Engineer: The target is a ferric uptake regulator family protein, and the site mixes positively charged side chains with aromatic and aliphatic ones. A nanobody has to cover the greasy parts while accommodating the charges beside them.

The target sequence is: METGSLLSEFFRAIQNNPCIGPSHVSFYAALIELQKEKGYKEPIVIKRIEVMSMARIAGISTYHRLLKDLVAGGYIRYEARFDRKGSRVYL

The starting nanobody is: QVQLVEYGGGSVQAGGYLRLSCVASGSNFSDYLMGWYRQAPGKERELVASIFTAVNTKYADSVKGRFTISRDNAKNTVYLQMNSLKPEDTAVYYCAAKEVGSDDSDYWGQGTQVTVSS

Modelled complex:
């Protein structure tokens, strides 16, 4: 399954990065699941609430920290936009 | 909630440069997508550049290679370095901010005039 390959590649990519913890893994897994739910399209158009709900992230500040860590590490490409449709994510 | 104030506009001859700055009030500045829009008379407002992190930037095709957006989160400030200015860059430049992932309306500054004469 394509989602299994993405997760395996992610685990391989983070092996030597101690800054990536369980909450980052949950965030990334939520992105994989949202991509599936939205038809396996790239970019994935997401809103903050969708990711927080699926990844079980309670705080907005935690959401932003995890997002910034994943972007800084190069594990996702992220396009924040000024429209109300949501942000664009590439896995 | 967030107020934005632009600085650095003015008049310059073609080929010149200007540096715009936008100071944001409020907390959690690093959680905001920051951007510059411009509006020339009779035209619609257009995105010039945006920045979320130092490596997460976007530019309009018409300004690529000439303009650079950057931010200093410690100073709650976003910058637009405008090089090789052309008369077509003449516009009111607006700072914009959006908390990433929110459904809220964008925040806007009052704008600063940039005029490029030939």
């Amino acid at each position: 399954m394509e989602t299994g390959s993405l997760l395996s590649e992610f685990f391989r990519a983070i092996q030597n990065n101690p800054c990536i913890g369980p909450s980052h893994v949950s965030f990334y897994a939520a992105l994989i699941e949202l991509q599936k739910e939205k038809g396996y399209k790239e970019p994935i158009v997401i809103k903050r609430i969708e990711v927080m709900s699926m990844a079980r992230i309670a705080g907005i500040s935690t959401y932003h920290r995890l997002l910034k860590d994943l972007v800084a590490g190069g594990y996702i490409r992220y396009e924040a936009r000024f429209d109300r449709k949501g942000s664009r994510v590439y896995l | 909630q967030v107020q934005l104030v632009e600085y650095g506009g003015g008049s310059v001859q073609a080929g010149g440069y200007l540096r715009l700055s936008c100071v944001a009030s409020g907390s959690n500045f690093s959680d905001y997508l920051m951007g510059w829009y411009r509006q020339a008379p009779g035209k619609e407002r257009e995105l010039v550049a945006s920045i979320f992190t130092a490596v997460n930037t976007k530019y309009a095709d018409s300004v690529k290679g000439r303009f650079t957006i950057s931010r200093d989160n410690a100073k709650n400030t976003v910058y637009l370095q405008m090089n090789s200015l052309k008369p077509e860059d003449t516009a009111v430049y607006y700072c914009a901010a959006k908390e990433v992932g929110s459904d809220d309306s964008d925040y806007w500054g009052q704008g600063t005039q940039v005029t490029v004469s030939s």

Numbering is sequential along each chain, with no antibody scheme. How does the binder sit?

Analyst: Every structure and outcome here is computed rather than measured, so real binding may differ. The binder spans the target's helical residues Arg48, His64, Leu67 and Lys68, its strand residue Tyr78, and a loop running from Ala80 to Arg84. Several binder side chains gather around Phe82 in that loop.

Engineer: The first step is D31S in CDR1. The binder's Asp31 lies against the target's His64 and forms a salt bridge with Lys68. What happens with serine?

Analyst: Predicted binding is weaker, and no reliable pose emerges. Serine is shorter and uncharged, so losing the charge pairing with Lys68 is a plausible cause. The starting design remains the parent sequence.

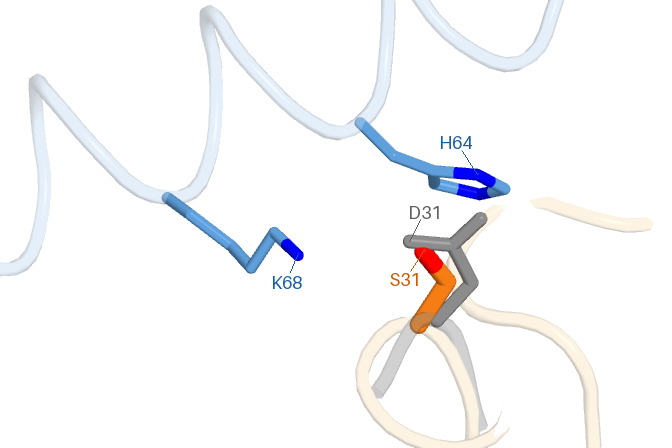
D31S beside the target's His64 and Lys68, with the old side chain gray, the new one orange and target residues blue. Throughout, dashed lines are the polar contacts of just the one model drawn; some don't hold up in repeat predictions, and the text doesn't count them.

Engineer: What about F52I in CDR2? The binder's Phe52 rests against the target's Leu67, Lys68 and Tyr78.

Analyst: That is computed to be unfavorable, and it is dropped. The model cannot place this variant with confidence. Isoleucine is hydrophobic too, but it probably lacks the reach and flat face to cover this patch between helix and strand.

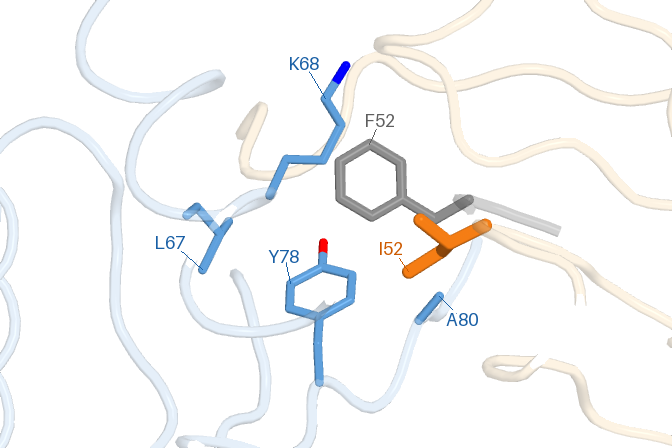
F52I with the target's Leu67, Lys68, Tyr78 and Ala80.

Engineer: In CDR3, the binder's Asp106 touches the target's Phe82. How does D106P fare?

Analyst: Predicted binding is stronger, so Pro106 enters the parent sequence. Proline touches the same ring, and the contacts alone do not explain the gain. It may help to remove a carboxylate from beside a nonpolar surface, where it could be costly to strip of water.

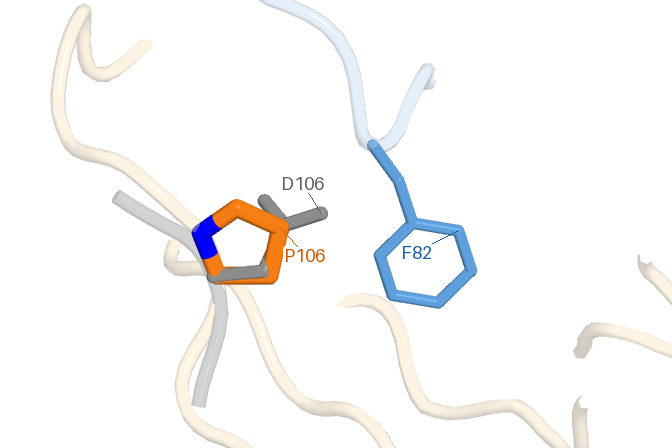
D106P next to the target's Phe82.

Engineer: Next is K98Y, also in CDR3. The binder's Lys98 lies along the target's Phe82 and hydrogen bonds to the backbone of Phe82 and Asp83.

Analyst: The substitution is computed to be strongly unfavorable and is not kept. There is no dependable pose to inspect. Lysine offers a flexible carbon chain for the ring and an amine for backbone carbonyls, a combination that rigid tyrosine probably cannot reproduce.

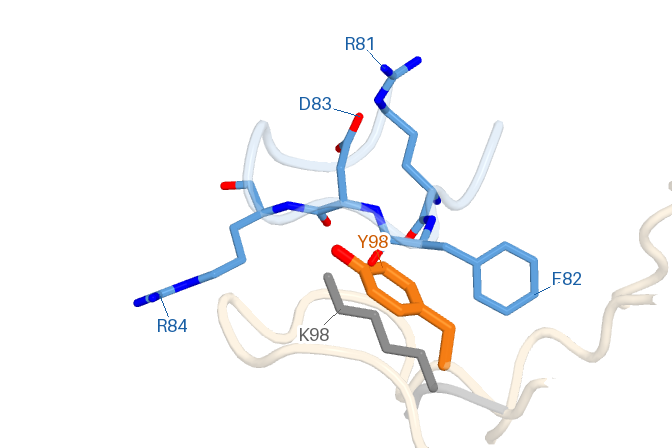
K98Y laid onto the earlier design's pose, with the target's Arg81, Phe82, Asp83 and Arg84.

Engineer: The binder's Ala96 also touches the target's Phe82. What does A96L do?

Analyst: Predicted binding is essentially unchanged, and the parent sequence keeps alanine. Leucine meets the same ring and finds no new partner, which suggests that the extra bulk fits but adds little.

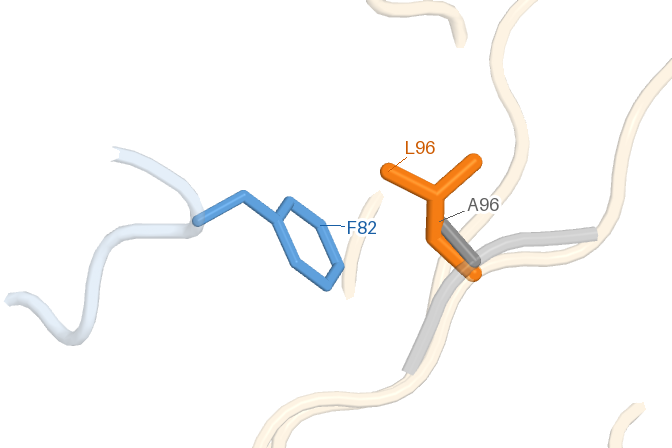
A96L next to the target's Phe82.

Engineer: Now take D31M+G101Q+D103N+D104G. The binder's Asp31 hydrogen bonds to the target's His64 and pairs with Lys68. Gly101 bonds backbone to backbone with Arg48, Asp103 has a backbone hydrogen bond with Arg84, and Asp104 only grazes Arg84.

Analyst: Predicted binding is much weaker, with no trustworthy pose, and the set is discarded. Removing these acids from a binder facing a basic surface is a likely problem, in keeping with D31S. Replacing glycine could also strain CDR3, so no single substitution can be blamed.

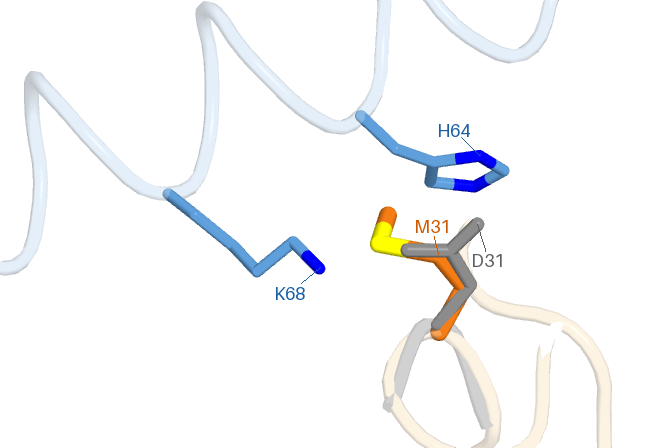
D31M laid onto the earlier design's pose, with the target's His64 and Lys68.

Engineer: And L33S+S50Y+A97P+D103I? The binder's Leu33 in CDR1 sits against the target's Ala80, Arg81 and Phe82. Ser50 and Ala97 just brush Phe82, and Asp103 has its backbone bond with Arg84.

Analyst: This combination is computed to be very unfavorable, so the parent sequence stands. The model finds no convincing placement. Serine gives up nonpolar surface, tyrosine may crowd Phe82, and proline may distort the base of CDR3, but their effects cannot be separated.

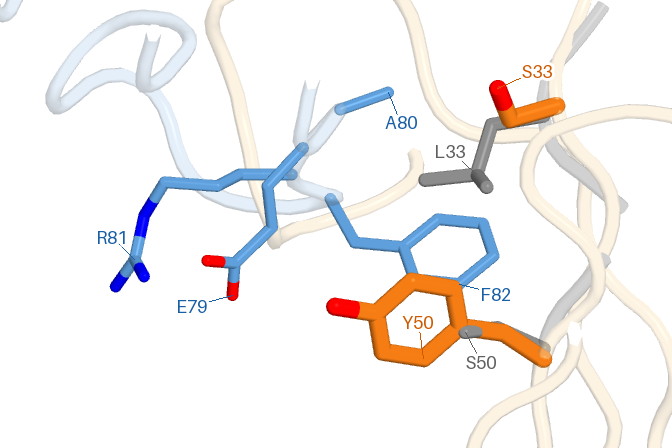
L33S+S50Y laid onto the earlier design's pose, with the target's Glu79, Ala80, Arg81 and Phe82.

Engineer: K98D reverses the charge of the binder's Lys98, which touches the target's Phe82 and bonds to the backbone there and at Asp83. What is the result?

Analyst: Much weaker predicted binding, and lysine stays. The pose shifts, with Asp98 touching the target's Tyr78 and Ala80 and forming both a salt bridge and a backbone hydrogen bond with Arg81. Meanwhile the binder's Leu33 leaves Arg81 and Phe82, and its Ser30 loses a hydrogen bond to Lys68. The new salt bridge apparently cannot make up for the disturbed fit around Phe82.

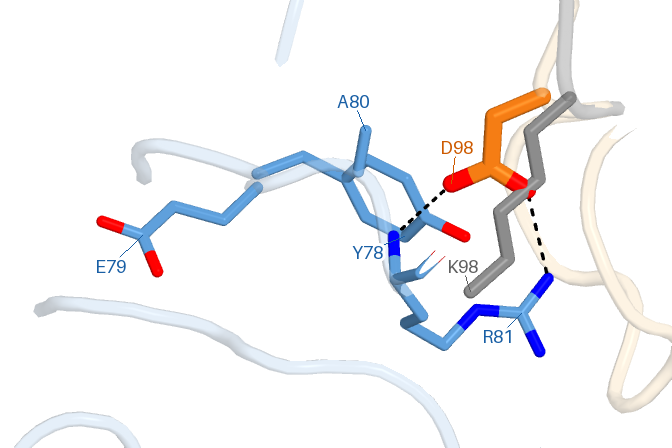
K98D with the old binder laid onto the new pose, showing the target's Tyr78, Glu79, Ala80 and Arg81.

Engineer: Consider A96K+E99A+V100P+D103W, all in CDR3. The binder's Ala96 touches the target's Phe82, while Glu99 pairs with Arg48 and lies against His64. Val100 contacts Tyr78 and Ala80 and makes backbone hydrogen bonds with Arg48 and His64. Asp103 has its backbone bond with Arg84.

Analyst: Together they are computed to be strongly unfavorable, and none is retained. The pose is too uncertain to read. Alanine cannot keep the salt bridge, and proline has no backbone NH to donate, though the added lysine or tryptophan could matter as much.

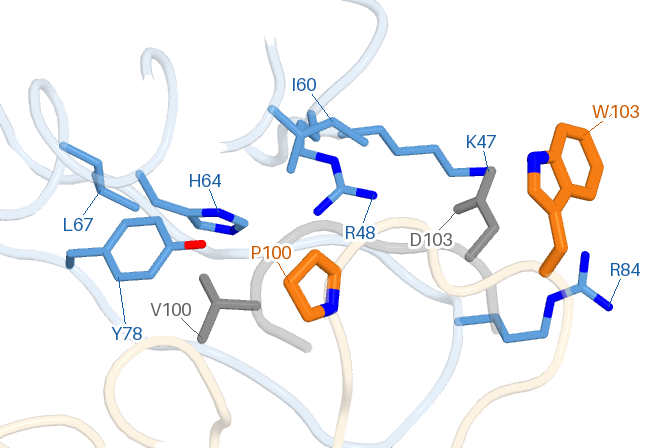
D103W+V100P laid onto the earlier design's pose, with the target's Lys47, Arg48, Ile60, His64, Leu67, Tyr78 and Arg84.

Engineer: What of L33Y+K98F+D103E+P106V? The binder's Leu33, Lys98 and Pro106 all touch the target's Phe82. Leu33 also reaches Ala80 and Arg81, Lys98 bonds to the loop backbone, and Asp103 bonds through its own backbone to Arg84.

Analyst: Predicted binding is far weaker, again without a credible pose, and the parent sequence is unchanged. The added rings may overfill the space around Phe82. Loss of the lysine would fit the earlier results at 98, but this step does not isolate it.

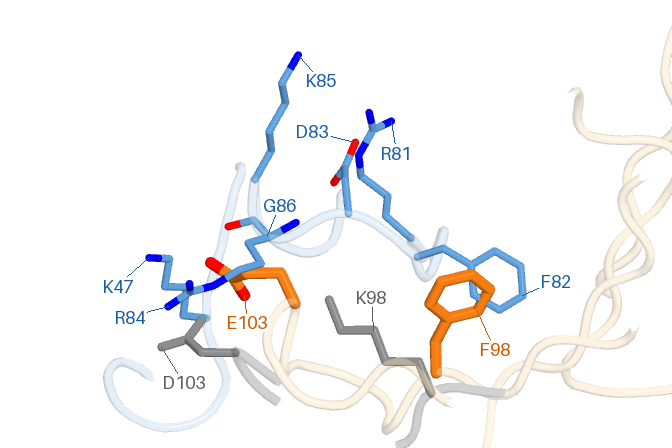
D103E+K98F laid onto the earlier design's pose, with the target's Lys47, Arg81, Phe82, Asp83, Arg84, Lys85 and Gly86.

Engineer: Then comes F52W. In the current parent sequence, the binder's Phe52 touches the target's Lys68 and Tyr78.

Analyst: This is computed to be favorable, and Trp52 is carried forward. The indole keeps those contacts and extends to Leu67 and Val71. Nearby, the target's His64 gives up hydrogen bonds with the binder's Asp31 and Val100 and gains one with Glu99. Taken with the isoleucine result, this suggests that the patch rewards a broad aromatic surface.

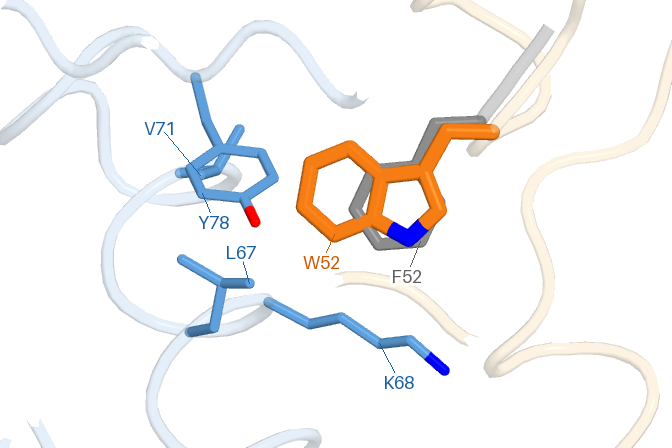
F52W with the target's Leu67, Lys68, Val71 and Tyr78.

Engineer: With Trp52 present, what does K98Y do? The binder's Lys98 still touches the target's Phe82 and bonds to the backbone of Phe82 and Asp83.

Analyst: Predicted binding is again much weaker, so lysine remains. This time there is a pose, in which Tyr98 leans on Arg81 and Phe82 without the backbone bonds. The binder also loses hydrogen bonds from Ser30 to Lys68, Asn56 to Tyr78 and Glu99 to His64. The ring seems to unsettle the interface well beyond its own position.

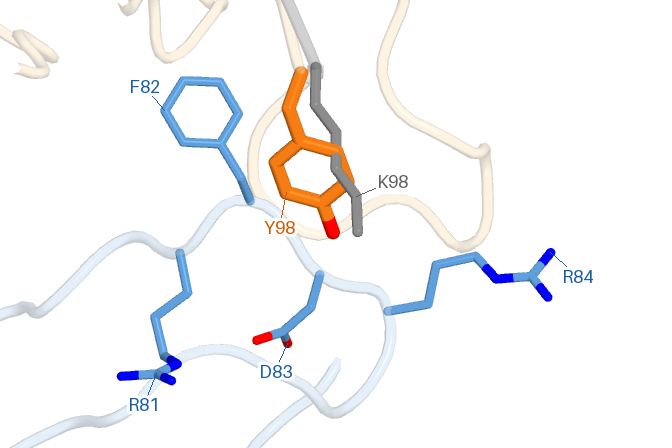
K98Y with the target's Arg81, Phe82, Asp83 and Arg84.

Engineer: Next is V55E+N56D+K58E+A97S. In CDR2, the binder's Val55 has no stable target contact, and Asn56 bonds to the backbone of the target's Tyr78. Lys58 pairs with Glu79 but sits near the like charge of Arg81. Ala97 in CDR3 skims Phe82.

Analyst: The set is computed to be favorable, and all of it joins the parent sequence. Asp56 and Glu58 both form salt bridges with the target's Arg81, and Asp56 also touches Glu79 and bonds to the backbone of Ala80. Glu55 has no steady partner, and Ser97 still only skims Phe82. Turning repulsion at Arg81 into attraction is the likely benefit, although this step credits no substitution alone. The gain comes despite the binder's Leu47 leaving Phe82 and its Lys98 losing the bond to that residue's backbone.

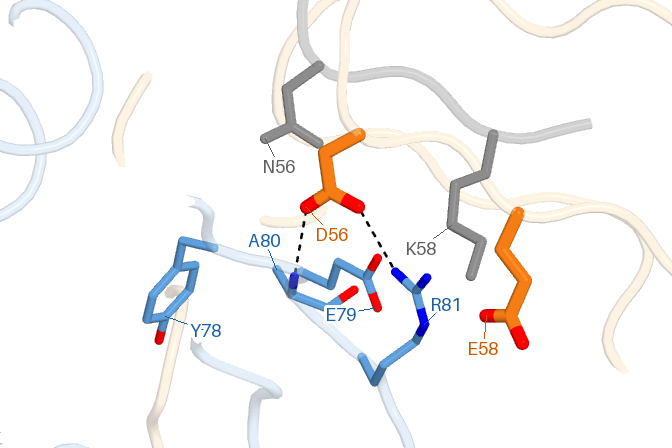
N56D+K58E with the target's Tyr78, Glu79, Ala80 and Arg81.

Engineer: How about L33A alone? The binder's Leu33 covers the target's Ala80, Arg81 and Phe82.

Analyst: Predicted binding becomes far weaker, and leucine is retained. Alanine reaches only Phe82. The binder's Trp52 also loses Val71, and its Asp56 loses Glu79 and the Ala80 backbone bond. Leucine probably fills a space that helps hold CDR2 in position against the target.

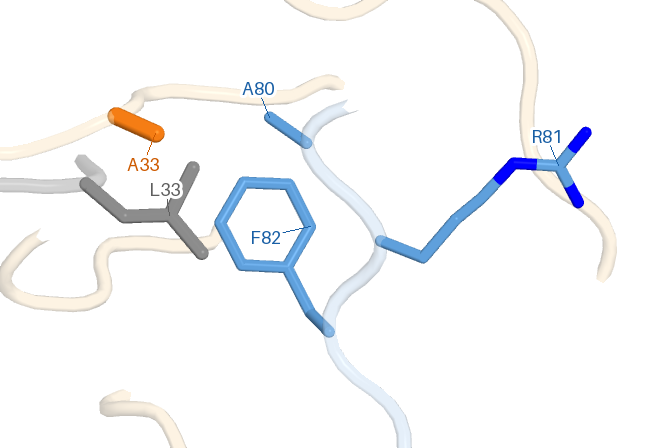
L33A with the target's Ala80, Arg81 and Phe82.

Engineer: P106R replaces the binder's proline, which touches the target's Phe82. What follows?

Analyst: The change is computed to be about neutral, and Pro106 stays. Arginine also touches Phe82, while the binder's Leu47 regains that ring and its Lys98 bonds to the Arg81 backbone. Since such different residues do equally well, the earlier gain probably owes more to removing aspartate than to proline's rigidity.

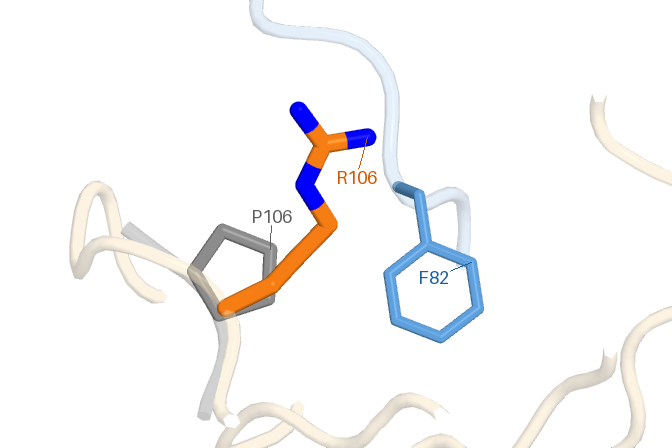
P106R next to the target's Phe82.

Engineer: What about D56S? The binder's Asp56 touches the target's Glu79, bonds to the Ala80 backbone and pairs with Arg81.

Analyst: It is computed to be unfavorable, so aspartate stays. Serine makes only a glancing contact with Tyr78. The binder's Glu58 also stops nestling against Arg81, and renewed backbone bonds from its Lys98 do not compensate. This supports a contribution from Asp56 itself, probably through its carboxylate.

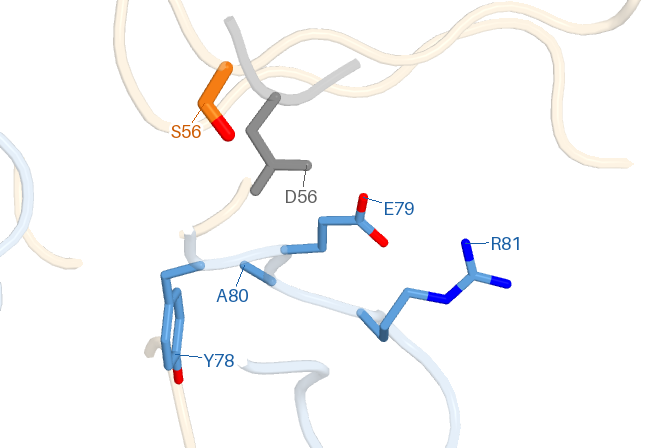
D56S with the target's Tyr78, Glu79, Ala80 and Arg81.

Engineer: And L33F, at the binder's leucine that lies against the target's Ala80, Arg81 and Phe82?

Analyst: Predicted binding is much weaker, and the substitution is dropped. Phenylalanine keeps Ala80 and Phe82 but trades Arg81 for Tyr78. Although CDR3 gains backbone hydrogen bonds, the binder's Ser30 loses Lys68, and its Asp56 loses Glu79 and Ala80. With both a smaller and a larger residue disrupting Asp56, position 33 appears to need a close match in shape.

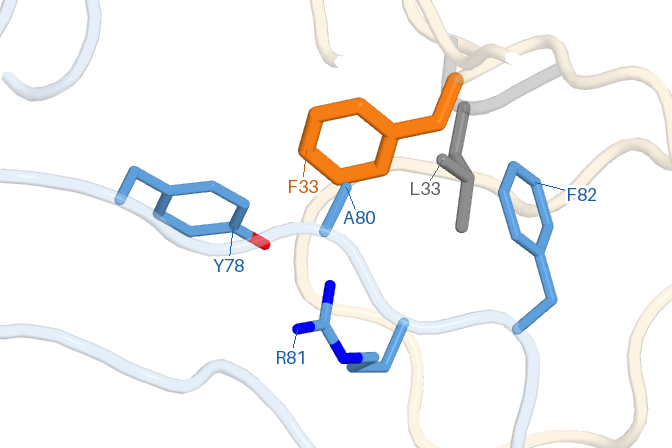
L33F with the target's Tyr78, Ala80, Arg81 and Phe82.

Engineer: Which design comes out best overall?

Analyst: The one carrying F52W+V55E+N56D+K58E+A97S+D106P. Its predicted binding is far stronger than that of the start, and its interface is modelled with confidence.

Its sequence is: QVQLVEYGGGSVQAGGYLRLSCVASGSNFSDYLMGWYRQAPGKERELVASIWTAEDTEYADSVKGRFTISRDNAKNTVYLQMNSLKPEDTAVYYCASKEVGSDDSPYWGQGTQVTVSS

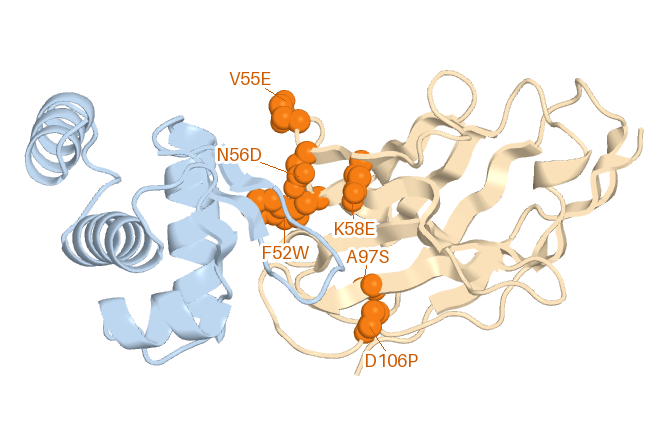
The whole final complex, with the target pale blue, the binder pale orange and side chains that differ from the start as orange spheres.

Engineer: What does this target want from a binder?

Analyst: The predictions favor a large aromatic at binder position 52, with tryptophan covering the target's Leu67, Lys68, Val71 and Tyr78. They favor acids facing its basic residues: Asp31 at Lys68, and Asp56 with Glu58 at Arg81. The best model also pairs the binder's Glu99 with Arg48 and its Asp103 with Lys47, and bonds the Gly101 backbone to Arg48, though none of these is tested alone.

Around the target's Phe82, they favor leucine at binder position 33 and lysine at 98, even though that lysine's backbone bonds vary between models. There is more freedom at 96, which accepts alanine or leucine, and at 106, which accepts proline or arginine. The choices to avoid, by these predictions, are isoleucine at 52, serine in place of the acids at 31 or 56, aspartate at 106, a much smaller or aromatic residue at 33, and a ring or an acid at 98.